# Recognition of MutS by a nanobody

The target was DNA mismatch repair protein MutS from Erysipelotrichaceae bacterium.

Target sequence, possibly a single domain: MIETIDLHQLTRKEAEFVLNFRINAMPSSVREIVVIHGYHNGIKLRGYVRNVYAHPRVIQKIASTNPGETIFQLKK

Starting nanobody, numbered sequentially along the chain: QVQLVESGGGLVQSGDSLRLSCTASGRTLNWILMGWYRQAPGKRRELVADILSNGGATYADSVKGRFTISRDNTKDTVYLQMNSLKPEDTAVYYCNALSSDEFAAYWGKGTQVTVSS

This is the structural model for those sequences.
């Protein structure tokens, strides 16, 4: 199952909070998240999502062909 | 001091609609995320839908196309329009809101929705 989380216009600290809350609440059937962060006005958020954010359930991050998105692969 | 107050639950027949609302009261906080979870007897609490202050909404697969979440940031209120209700939607529905001022989650006491066949 694939979920989408739209973080545009959020600060890094807000994005961390929302990501942790949403992922902690996701059932094991959710295996992929499309994380929307932006690219022109969201370059700092993109860097945070791709290079800094960590959660025990996120096992891989894949740069989407859409530069405003990153794919999180989740373990069960 | 801060309370989430739900309304709009009830007993309806299969195919009916209901509209839930939830208002955060007490203190004025920046509500980065507002939404709805539900819990049926013997099951885990599950996300139904939520909506960020930026307008970004997420829906559980089981409700996509039938439920619509919206919010009024001037009233600190989130709404869930539930159409084409099914017996499987029977649950206690809980309002949830995340404050970015405190980085804390708040929960309502829940409102029962019962859908008879």

Nothing was measured in an assay; all structures and effects on binding are a model's predictions.

## Step 1: N96V + F103W

With N96V + F103W in CDR3, predicted binding improved over the starting nanobody, and the variant became the parent sequence. V96 lay against target F21, as the asparagine had, but offered the ring a wholly nonpolar side chain. W103 covered target K13, E14 and F17, like the smaller phenylalanine before it. Binder N54 gained contact with target L10 and binder T58 with target R22, while binder S100 lost its hydrogen bond to target E14. Better burial of the target's aromatic rings is a plausible reason, though neither substitution was tested alone.

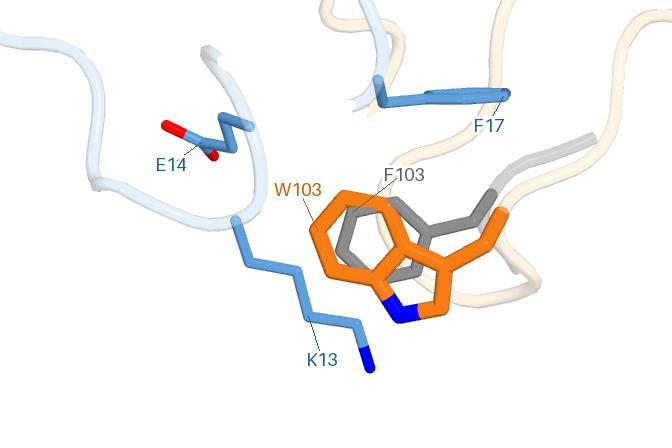
F103W, with the old side chain in gray, the new one in orange, and target K13, E14 and F17 in blue. Here and below, any dashes link polar atoms that lie close in one sampled model; the discussion ignores those that don't recur across predictions.

## Step 2: V96E + L98P

The CDR3 pair V96E + L98P greatly reduced predicted binding. In the parent sequence, V96 rested against target F21, and L98 against both F17 and F21. The variant could not be placed reliably, so its contacts are unknown. A carboxylate is costly to bury beside an aromatic ring, and proline may have distorted the base of the loop.

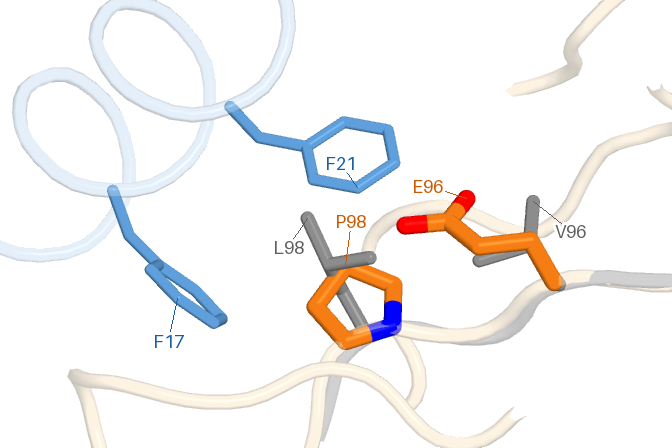
V96E + L98P laid onto the parent's pose, beside target F17 and F21.

## Step 3: L98E + W103Y

After L98E + W103Y, predicted binding was sharply reduced. Both CDR3 residues had helped cover target F17, and no dependable complex emerged for the variant. Tyrosine preserved an aromatic ring, whereas glutamate put a charge where leucine had met target F17 and F21. That makes L98E the likelier cause, on chemical grounds only.

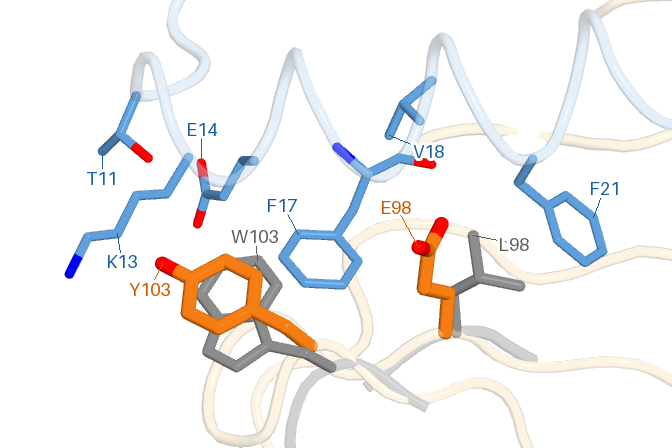
L98E + W103Y with target residues including K13, E14, F17 and F21.

## Step 4: I32F + L33V

In CDR1, I32F + L33V reduced predicted binding by a wide margin. I32 had fitted against target L10, E14 and V18; phenylalanine exchanged L10 for F17. L33 had grazed target V18 and F21, and the shorter valine grazed only V18. Binder N54 traded its hydrogen bond to the backbone of target D6 for one to Q9, and binder Y37 left target A25. The bulkier ring may have shifted the nanobody on the target's surface.

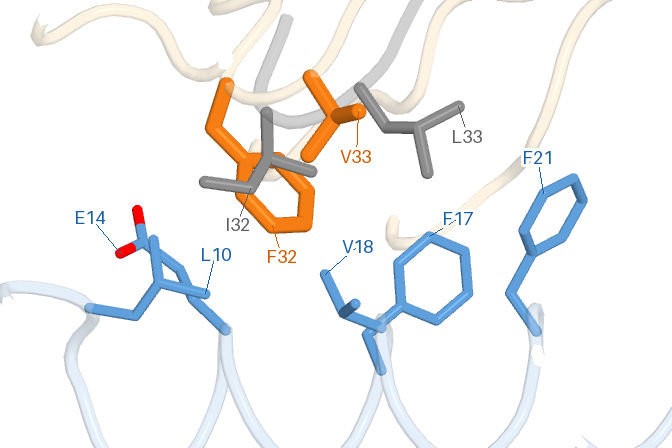
I32F + L33V among target L10, E14, F17, V18 and F21.

## Step 5: L52I + V96F

The substitutions L52I + V96F reduced predicted binding. In CDR2, L52 had contacted target V18, whereas isoleucine lay against target D6. In CDR3, F96 still met target F21. Binder N54 gained hydrogen bonds to target H8 and Q9 but lost its hold on the D6 backbone and on L10. Isoleucine branches closer to the main chain than leucine, which may have disturbed CDR2, although crowding by F96 cannot be excluded.

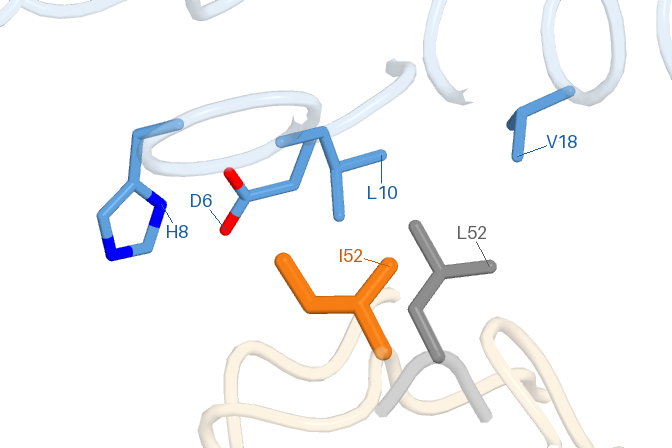
L52I beside target D6, H8, L10 and V18.

## Step 6: L33F + L98M

Combining L33F + L98M left predicted binding greatly reduced. F33 made fuller contact with target F21 than leucine had, and M98 retained target F17 and F21. The losses lay elsewhere: binder I32 left target L10 and V18, binder N54 left target L10, and binder D61 came near the like-charged target E3. The larger ring or the longer methionine may have been accommodated at the expense of these other positions.

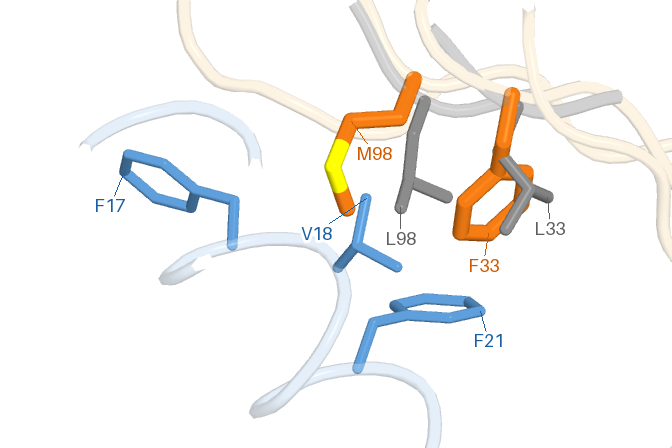
L33F + L98M with target F17, V18 and F21.

## Step 7: L52N + W103E

For L52N + W103E, predicted binding was strongly reduced. N52 gave up the leucine's contact with target V18 for a hydrogen bond to the target D6 backbone. E103 formed a salt bridge with target K13 but no longer covered E14 and F17. Binder N54 also lost its own bond to target D6. The new polar pairings, which must compete with water, probably did not repay the loss of buried nonpolar surface.

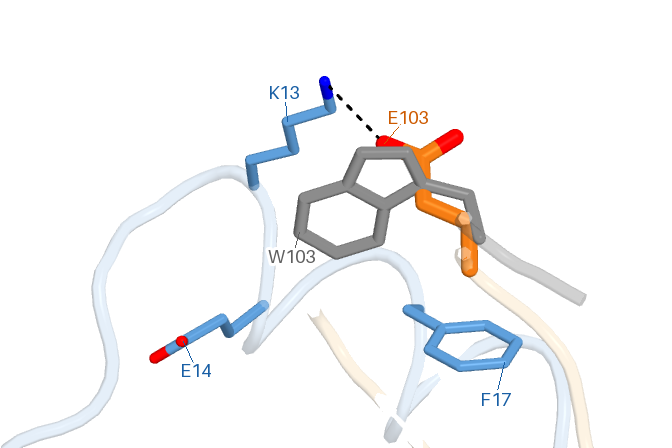
W103E beside target K13, E14 and F17.

## Step 8: L33Y + T58S

The substitutions L33Y + T58S improved predicted binding and were carried forward into the parent sequence. Where L33 had only brushed the target helix, tyrosine lay against its V18, F21 and R22. In CDR2, S58 gave up the threonine's close contact with target R22, keeping only a light touch there and on T4. Binder I32 lost target L10.

Tyrosine is the more plausible contributor, since a ring with a polar tip suits a site bordered by both hydrophobic groups and an arginine. Its effect was not separated from that of T58S.

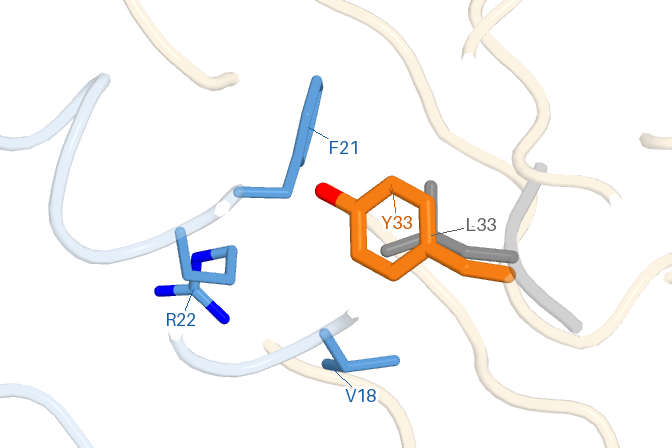
L33Y with target V18, F21 and R22.

## Step 9: I32M + S100P

Against the new parent sequence, I32M + S100P greatly reduced predicted binding. M32 kept target E14 and reached L10 and F17, but left V18. In CDR3, P100 skimmed target E14 much as serine had. Binder Y33 lost target R22, and binder N54 switched from the target D6 backbone to Q9. The resemblance to step 4 suggests that isoleucine's shape helped seat the nanobody, though proline may also have strained CDR3.

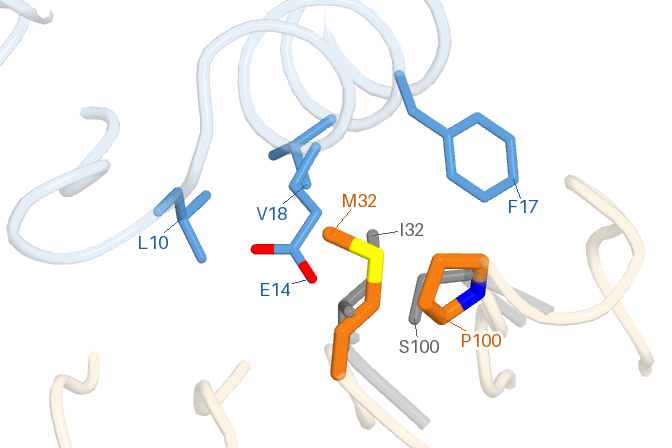
I32M + S100P among target L10, E14, F17 and V18.

## Step 10: L98V + S99I

With L98V + S99I in CDR3, predicted binding was sharply reduced. L98 had spanned target F17 and F21, while S99 lay at the fringe of F17. The variant's position on the target was too uncertain to interpret. Valine may have been too short to span both rings, or adjacent β-branched residues may have reshaped the loop.

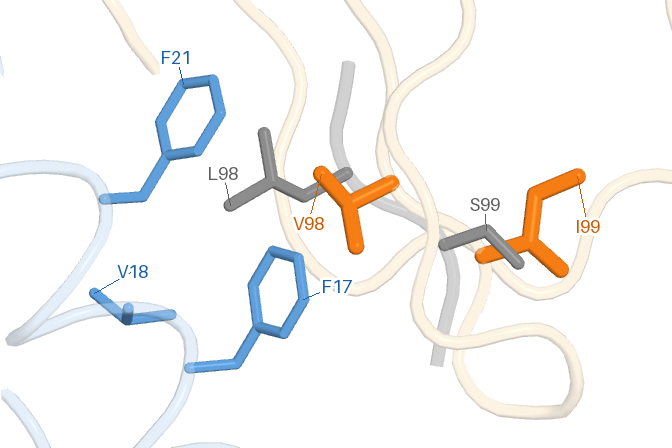
L98V + S99I beside target F17, V18 and F21.

## Step 11: Y33K + L98M

The pair Y33K + L98M strongly reduced predicted binding. Lysine surrendered the tyrosine's contacts along the helix and placed a positive charge near target R22. M98 kept target F17 and F21 and added V18, which binder I32 lost. Charge repulsion and removal of the ring offer the simplest explanation, but methionine had also accompanied a large reduction in step 6.

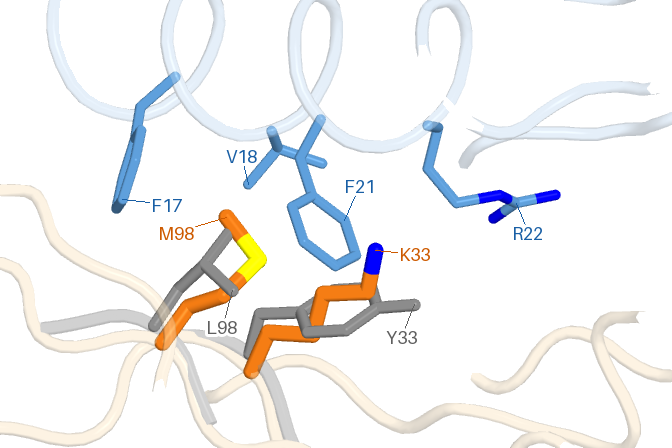
Y33K + L98M with target F17, V18, F21 and R22.

## Step 12: Y33F + D50Y

Following Y33F + D50Y, predicted binding was greatly reduced. In CDR2, D50 had formed a salt bridge with target R22; tyrosine lay against the arginine but could not balance its charge. F33 retained target F21 and R22 while losing V18, and framework Y37 parted from target A25. The missing salt bridge was probably a substantial part of the cost.

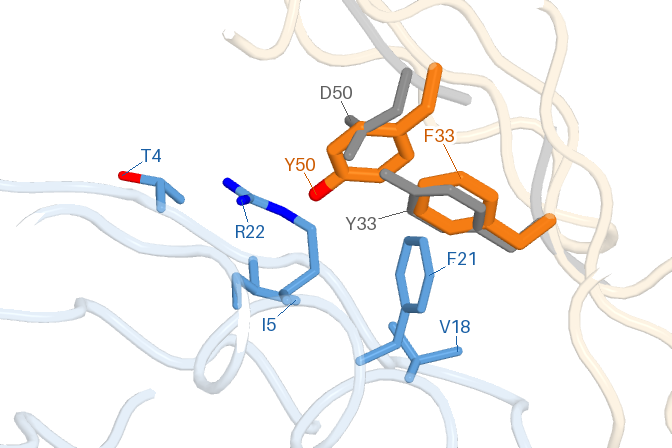
Y33F + D50Y among target T4, I5, V18, F21 and R22.

## Step 13: Y33F + S99D

Introducing Y33F + S99D reduced predicted binding. F33 again held target F21 and R22 without V18. D99, like the serine, only grazed target F17, and binder S58 gained a hydrogen bond to the target T4 backbone. The result hints that the tyrosine hydroxyl mattered, although the added charge could also have been responsible. Since step 12 shared Y33F and fared worse, D50Y appears more costly than S99D.

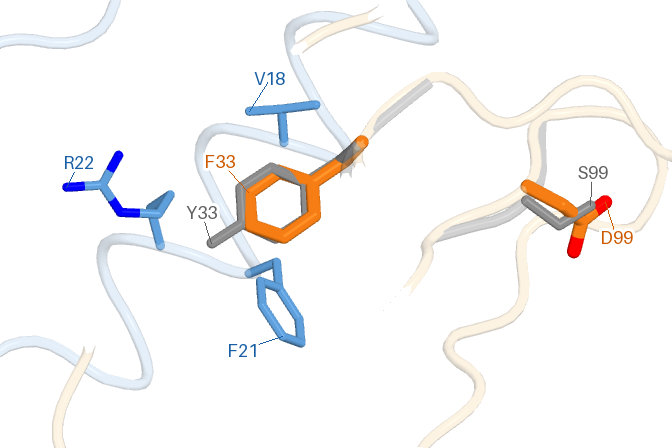
Y33F + S99D with target V18, F21 and R22.

## Step 14: Y33R + A105L

The combination Y33R + A105L reduced predicted binding by a wide margin. Y33 and the CDR3 residue A105 had both contacted target F21, and no trustworthy arrangement was found for the variant. In the parent's orientation, R33 would approach the like-charged target R22, while leucine might crowd a space that had held only a methyl group.

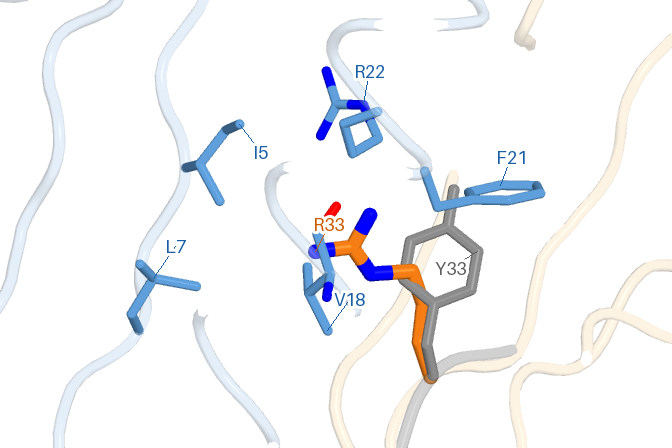
Y33R laid onto the parent's pose, with target I5, L7, V18, F21 and R22.

## Step 15: Y33L + N54T

With Y33L + N54T, predicted binding was strongly reduced. Leucine kept only target V18 of the tyrosine's partners. In CDR2, N54 had hydrogen-bonded to the backbone of target D6 and H8 and nestled against H8 and L10; threonine merely contacted Q9. Asparagine's amide can both donate and accept hydrogen bonds, and the shorter, branched threonine probably could not match its reach. Either substitution could have contributed.

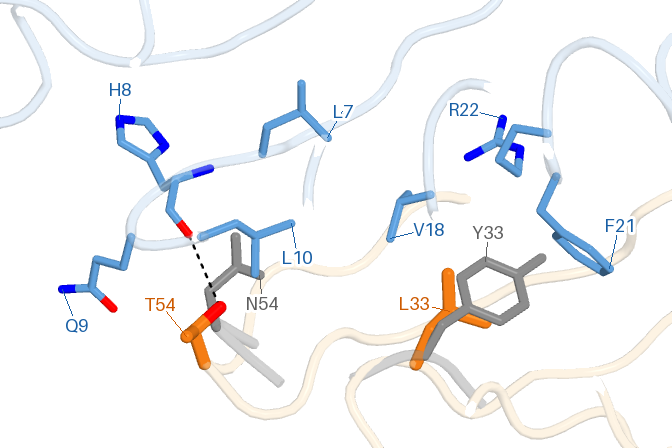
Y33L + N54T with target residues including H8, Q9, L10, V18, F21 and R22.

## Step 16: D50I + L52I

In CDR2, D50I + L52I greatly reduced predicted binding. I50 replaced the salt bridge to target R22 with a marginal contact, and position 52 moved from target V18 to D6, as in step 5. Binder I32 lost target V18, binder Y37 lost target A25, and binder N54 lost its bond to the target D6 backbone. An unpaired arginine and a displaced loop may have compounded each other.

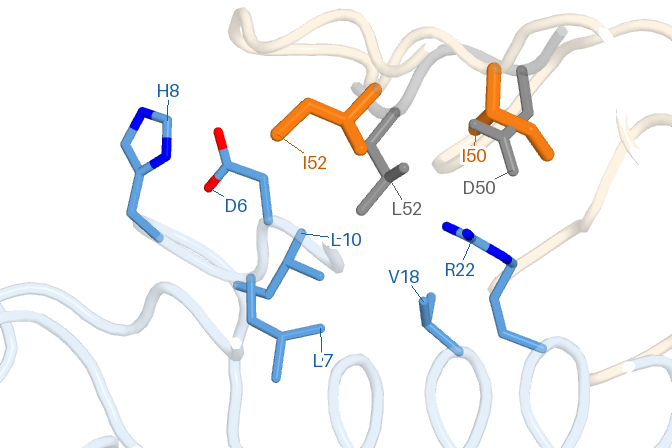
D50I + L52I beside target D6, L7, H8, L10, V18 and R22.

## Step 17: Y33L + N54G

After Y33L + N54G, predicted binding was sharply reduced. L33 again met only target V18. Glycine, lacking a side chain, lost the asparagine's hydrogen bonds and scarcely reached target Q9, while binder I32 and L52 both withdrew from target V18. This supports a role for the amide, but here, as in step 15, its removal coincided with the loss of Y33.

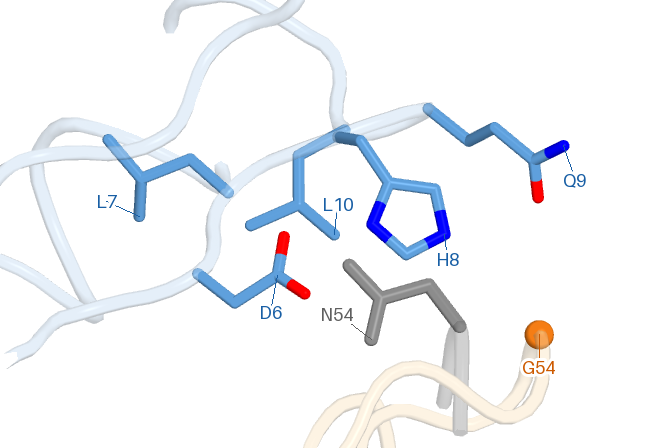
N54G beside target D6, L7, H8, Q9 and L10.

## Step 18: G56S + A57T

The CDR2 pair G56S + A57T improved predicted binding and was retained. G56 had only brushed target D6, whereas serine lay against it and hydrogen-bonded to its backbone. Position 57 made no lasting target contact as either alanine or threonine. Binder L52 lost target V18, so that contact was apparently dispensable. A further attachment to the target's strand plausibly explains the gain, though T57 may have helped indirectly by shaping the loop.

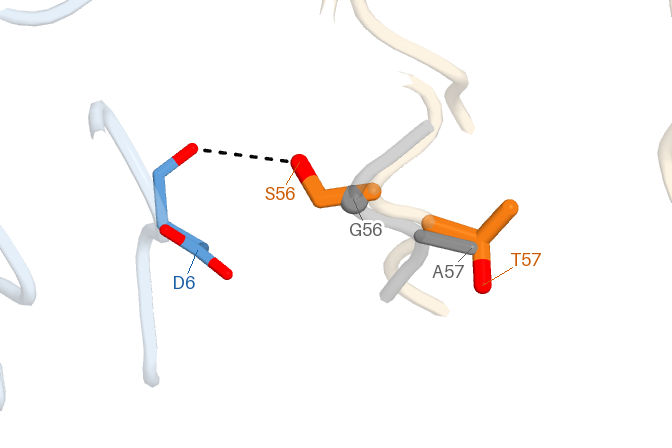
G56S + A57T beside target D6.

## The resulting nanobody

The best design came from step 18 and carried L33Y + G56S + A57T + T58S + N96V + F103W. Its predicted binding was greatly improved over the start, and its interface was modelled with confidence.

Final sequence: QVQLVESGGGLVQSGDSLRLSCTASGRTLNWIYMGWYRQAPGKRRELVADILSNGSTSYADSVKGRFTISRDNTKDTVYLQMNSLKPEDTAVYYCVALSSDEWAAYWGKGTQVTVSS

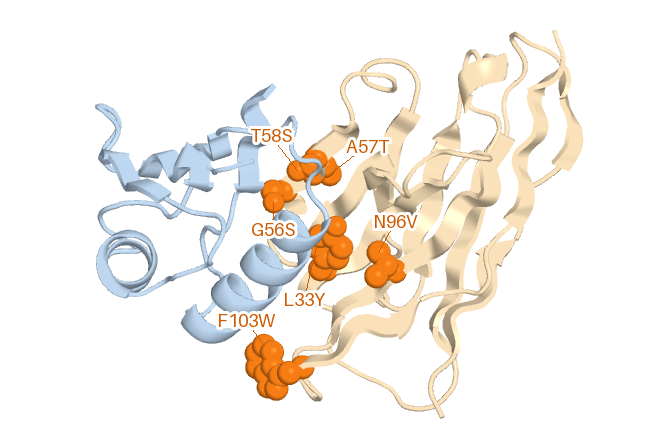
The whole final complex, with the target in pale blue, the binder in pale orange, and side chains that differ from the start as orange spheres.

## What the target asks of a binder

The predictions favor a fitted, largely nonpolar cover for the target helix. Target F21 was surrounded by binder Y33, Y37, V96, L98, A105 and W107. A broad aromatic side chain at binder position 103 suited target K13, E14 and F17, and isoleucine at 32 suited target E14 and V18. Tyrosine was preferred at binder position 33, where it spanned target V18, F21 and R22.

Beside this patch, the predictions favor precisely placed polar groups in CDR2: aspartate at 50 to pair with target R22, asparagine at 54 for the backbone of target D6 and H8, and a small hydroxyl-bearing residue at 56 for the target D6 backbone. Every variant seen to lose the bond between binder N54 and target D6 had reduced predicted binding.

The predictions disfavor acidic residues facing target F17 and F21, positive charge at binder position 33, and removal of the salt bridge. Hydrophobicity alone was not enough, since even conservative replacements of binder I32, L52 and L98 accompanied reductions. All substitutions were made in pairs, so the preference at any single position remains an inference.